Client: What is the target, and where does the binder sit?

Consultant: It is a Knr4/Smi1-like domain-containing protein from Pseudomonadota. The site is mostly loops, mixing acidic side chains with tyrosines, valines and glycines. Every structure here is computed, and every binding outcome is inferred from those models without measurement.

Client: Here is the target: MKTYTLADVAQLINKYPDVIDFGTAEDAPDDILIEKAERTLGLQFTSSYKSFLKNYGGGEIGCEEIFSIYGVDFETVYGGDIVYNRLTEMKNGLAKSQQLVVSRTDFGETFYFDYSQFQDGECPLYFEVISGDPLYYASNFYEFLCKRIKDHAGEDS

And the starting minibinder, 63 residues long: MTPAERLDAFMRRFRAAARAEGGRLPREEVEARRDEFERNLAGEHPPLFLDRVLRRIEFRARR

Call the best design so far the template. What does the binder swap Gly23Val do?

Consultant: It is expected to hurt badly. Gly23 lies in a binder loop with no lasting target contact, yet the valine design has no reliable placement. Contacts don't explain this; the loop may need glycine's backbone freedom.

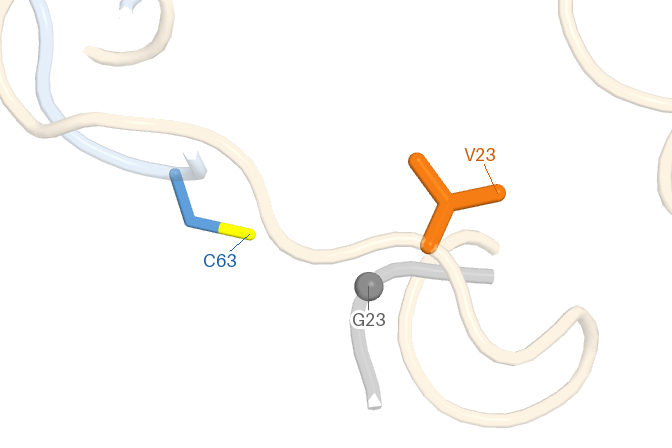
Gly23Val laid onto the template's pose near target Cys63, with the old residue gray, the new orange and target residues blue. In every panel, a dashed line is a polar contact in that particular model; the text goes by what most predictions agree on, which may be fewer bonds.

Client: What about Arg56Val, in helix 3?

Consultant: A large predicted loss. Arg56 forms salt bridges with target Glu60 and Glu65, hydrogen-bonds to Tyr70 and Tyr78, and rests against Gly59. Short, uncharged valine cannot supply those polar links, which may be why no convincing complex emerges.

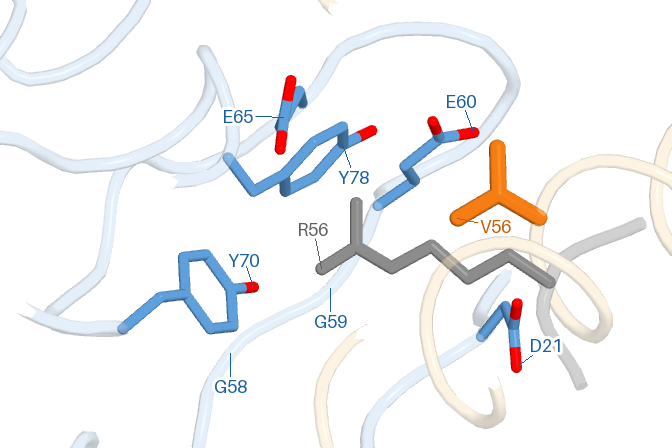
Arg56Val with target Glu60, Glu65, Tyr70 and Tyr78.

Client: And Arg52Ala, one turn earlier?

Consultant: On this template it is expected to hurt greatly. Arg52 hydrogen-bonds to the target backbone at Asp27 and Gly57 and lies against Asp27 and Tyr70. With alanine the binder's position becomes uncertain, suggesting that the starting design leans on those contacts.

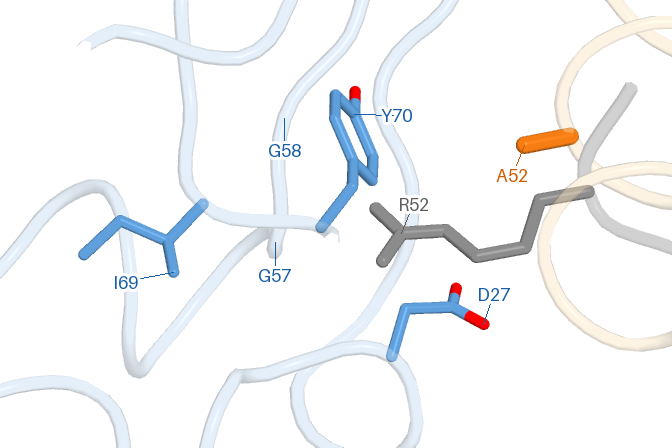
Arg52Ala with target Asp27, Gly57 and Tyr70.

Client: Suppose Arg52Asn and Arg56Leu come together?

Consultant: Another large predicted loss, with no trustworthy pose. Both swaps remove long, positive side chains facing acidic target residues, though this design cannot apportion the blame.

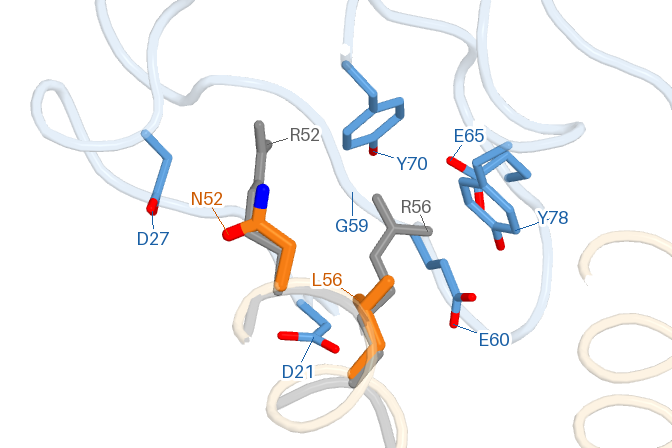
Arg52Asn and Arg56Leu laid onto the template's pose, with target Asp27, Glu60, Glu65 and Tyr70.

Client: How does Arg56Tyr fare?

Consultant: It too is expected to hurt severely, leaving the docking unresolved. Tyrosine offers bulk and a hydrogen-bonding group, so the missing ingredient is probably arginine's charge beside target Glu60 and Glu65.

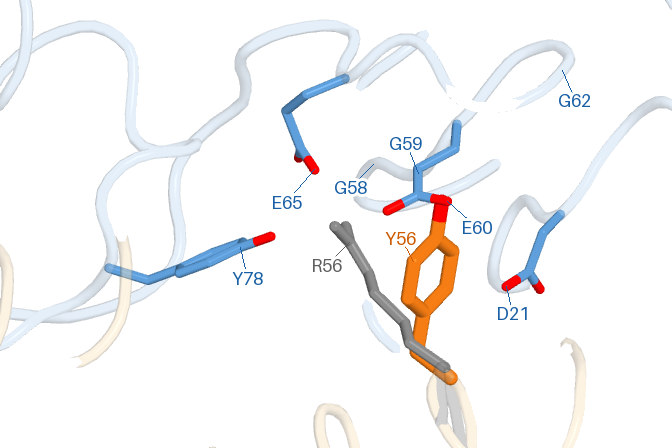
Arg56Tyr laid onto the template's pose, with target Glu60, Glu65 and Tyr78.

Client: What about Ala4His, in helix 1?

Consultant: The predicted loss is large. Ala4 nestles against target Thr76 and Tyr84, whereas the histidine design finds no dependable fit. The ring may be too big for that space.

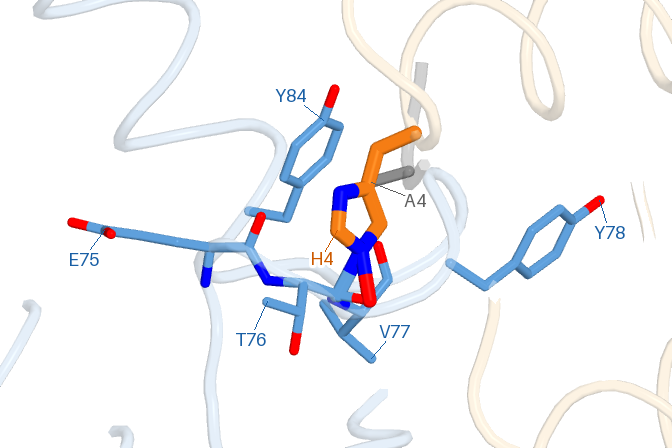
Ala4His with target Thr76, Tyr78 and Tyr84.

Client: And Phe49Leu, in helix 3?

Consultant: A large predicted gain, and this becomes the template. Phenylalanine touches target Tyr70, Val77 and Tyr78; leucine keeps the tyrosines. Binder Arg52 also loses its hydrogen bond to target Asp27, and binder Arg56 its contact with Gly59. Those losses don't explain the gain, but a smaller hydrophobic side chain may settle more comfortably against the rings.

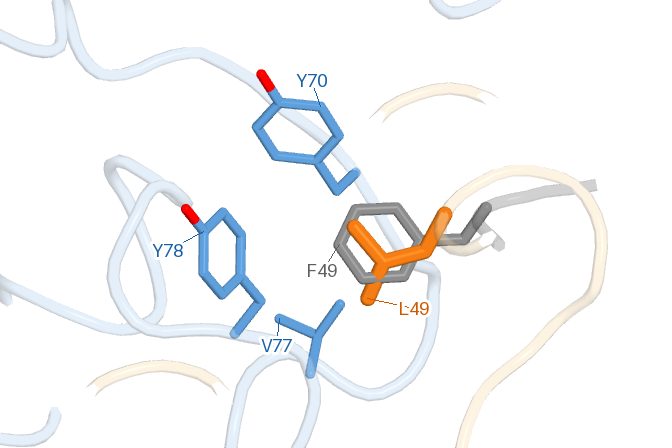
Phe49Leu with target Tyr70, Val77 and Tyr78.

Client: With Leu49 in place, what does Ala4Val do?

Consultant: It is expected to hurt. Here alanine touches target Tyr84, while valine also reaches Thr76 and Tyr78, and binder Arg56 gains a salt bridge to target Glu60. More contact need not mean a better fit: as with histidine, the added bulk may crowd this spot.

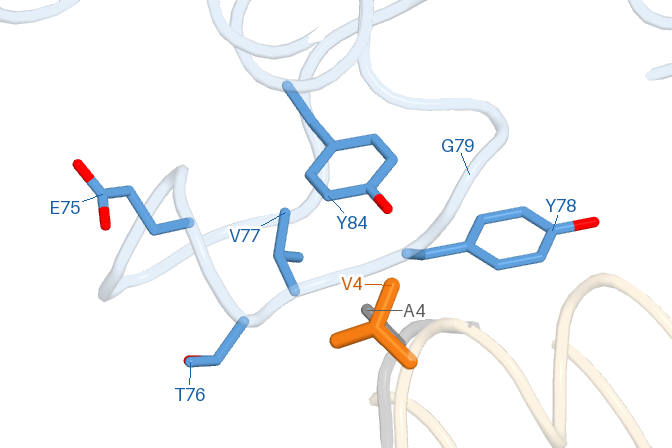
Ala4Val with target Thr76, Tyr78 and Tyr84.

Client: What about Ala18Val, farther along helix 1?

Consultant: The prediction is essentially unchanged, so the template stays. Alanine only grazes target Cys63, and valine sits firmly against it. Meanwhile binder Arg15 loses its packing with target Glu60, and binder Arg52 its hydrogen bond to Gly57, so the effects may cancel.

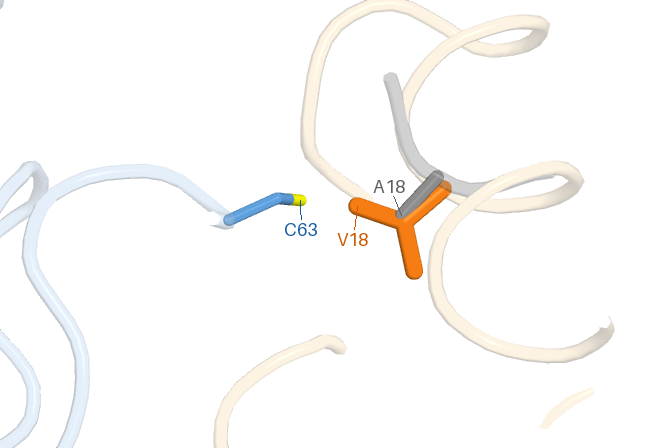
Ala18Val with target Cys63.

Client: And Leu50Val, in helix 3?

Consultant: That is expected to help, and Val50 joins the template. Neither side chain holds a contact with the target, so the interface offers no explanation. An effect on the binder's own packing is possible.

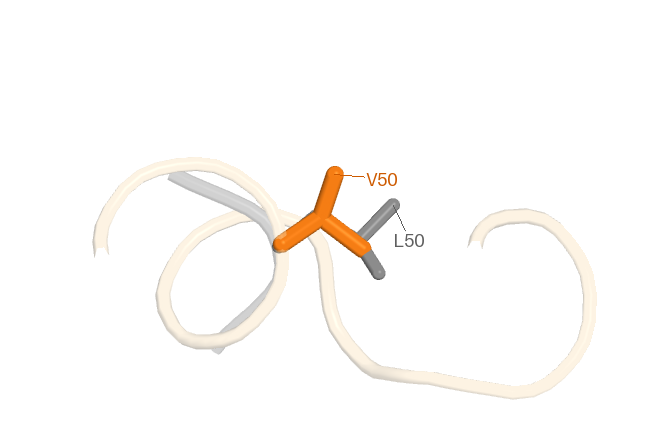
Leu50Val, with no target residue near enough to draw.

Client: What if Ala18Val and Arg52Ala are now combined?

Consultant: A predicted gain, and both enter the template. Val18 again closes up against target Cys63. Arg52 touches target Asp27 and hydrogen-bonds to the Gly58 backbone, whereas Ala52 rests against Tyr70. Binder His45 gains a hydrogen bond to the backbone of target Val77, binder Pro46 meets that same valine, and binder Leu48 reaches target Asp27. Binder Arg19 loses its packing against target Asp106.

Neither swap is isolated on this template, so the credit belongs to the pair. Since Arg52Ala alone is a large predicted loss in the starting design, its effect seems to depend on the surrounding sequence.

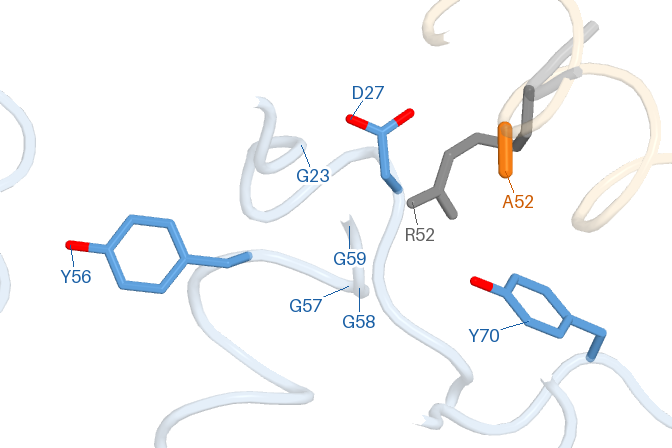
Arg52Ala with target Asp27, Gly58 and Tyr70.

Client: How about His45Tyr, in the loop before helix 3?

Consultant: It is predicted to be neutral, and His45 stays. Histidine's hydrogen bond to the backbone of target Val77 gives way to a glancing touch from tyrosine, suggesting that this bond contributes little.

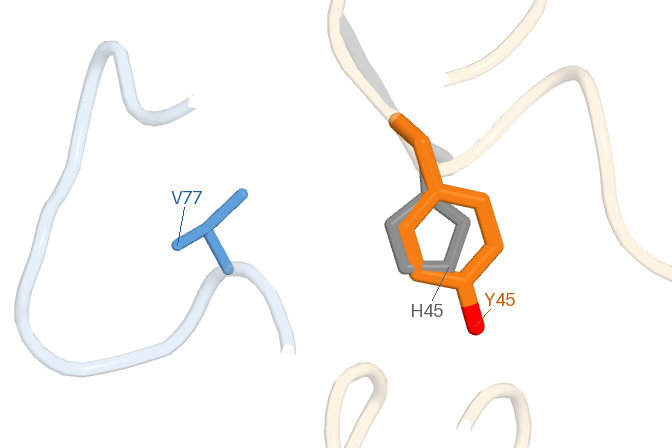
His45Tyr with target Val77.

Client: And Asp8Phe, in helix 1?

Consultant: It is expected to hurt a great deal. Asp8 hydrogen-bonds to the backbone of target Gly79, and with phenylalanine the binder cannot be placed reliably. The ring cannot make that bond and probably crowds the target loop.

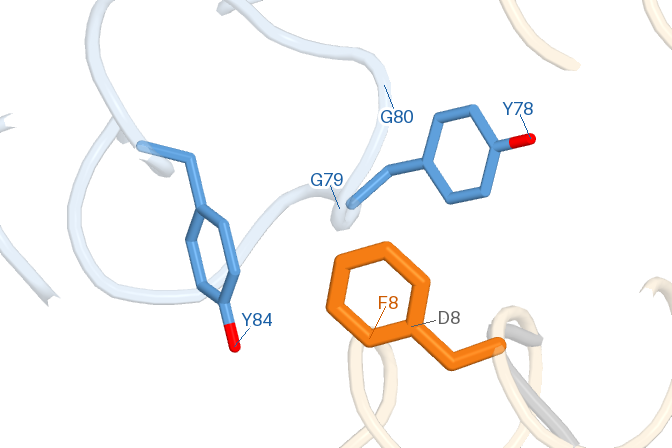
Asp8Phe laid onto the template's pose, with target Tyr78, Gly79 and Tyr84.

Client: What about Leu7Phe, next door?

Consultant: A large predicted loss, although both side chains contact target Tyr78. Binder His45 and Pro46 shift from target Val77 to Thr76, and the hydrogen bond to Tyr78 passes from binder Arg15 to Arg56. The larger ring may nudge the interface into a poorer arrangement.

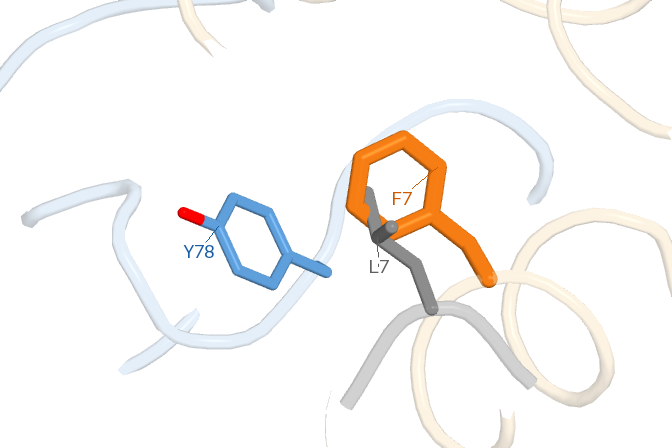
Leu7Phe with target Tyr78.

Client: How does Arg19Tyr, also in helix 1, do?

Consultant: It is expected to hurt. Arg19 lies against target Cys63 and forms a salt bridge with Asp106, while tyrosine keeps no stable contact. Binder Leu49 picks up target Val77, apparently too little to compensate.

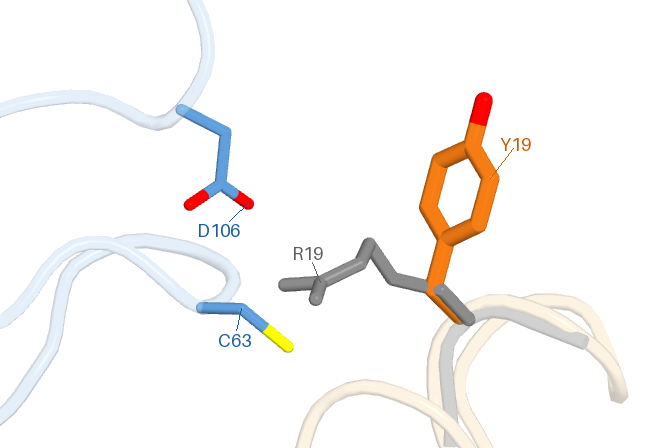
Arg19Tyr with target Cys63 and Asp106.

Client: And Leu49Lys?

Consultant: The predicted loss is severe. Leucine sits against target Tyr70 and Tyr78, and the lysine design has no credible docking. Burying a charge in that aromatic patch is probably costly, however acidic the wider site is.

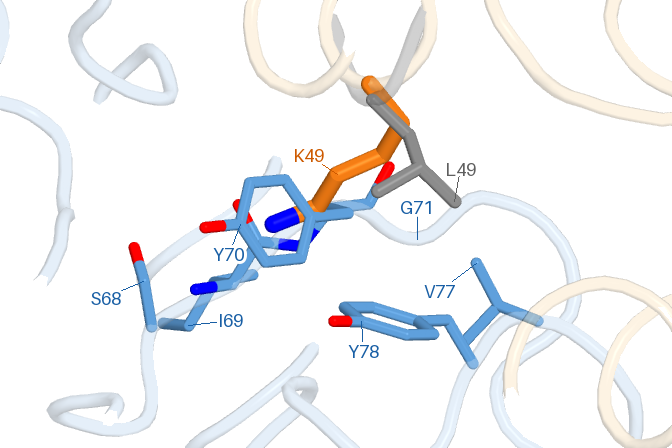
Leu49Lys laid onto the template's pose, with target Tyr70, Val77 and Tyr78.

Client: Which design comes out best overall?

Consultant: The one carrying Ala18Val, Phe49Leu, Leu50Val and Arg52Ala, a large predicted gain over the start with a confidently modelled interface: MTPAERLDAFMRRFRAAVRAEGGRLPREEVEARRDEFERNLAGEHPPLLVDAVLRRIEFRARR

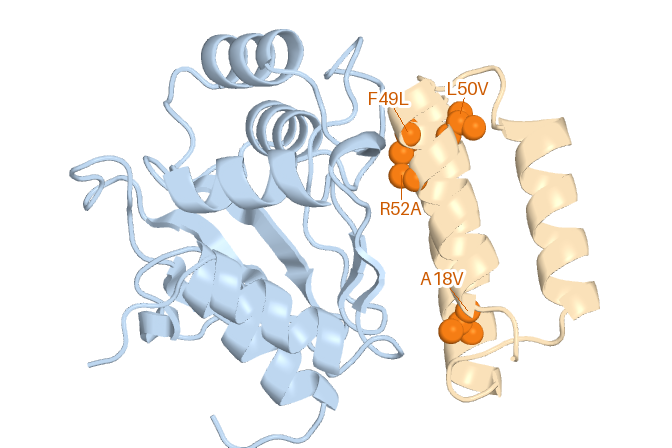
The whole final complex, with the target pale blue, the binder pale orange and side chains that differ from the start as orange spheres.

Client: So what does this target want from a binder?

Consultant: The predictions favor a snug hydrophobic center bordered by positive charge. Binder Leu7, Met11 and Leu49 gather around target Tyr78, while binder Leu48, Leu49 and Ala52 cover target Tyr70. Leucine is preferred to phenylalanine at both 7 and 49.

Around that center, binder Arg15, Arg56 and Arg60 engage the target's Glu60 and Glu65 patch, and binder Arg19 pairs with target Asp106. Swaps support arginine at 19 and 56; the case for 15 and 60 rests on modelled contacts alone.

Elsewhere in the binder, the predictions favor small Ala4, hydrogen-bonding Asp8, flexible Gly23 and valine at 50, with Ala52 favored only in the company of Val18, Leu49 and Val50. They disfavor extra bulk at 4, 7 and 8, lysine at 49, and uncharged replacements for Arg19 or Arg56.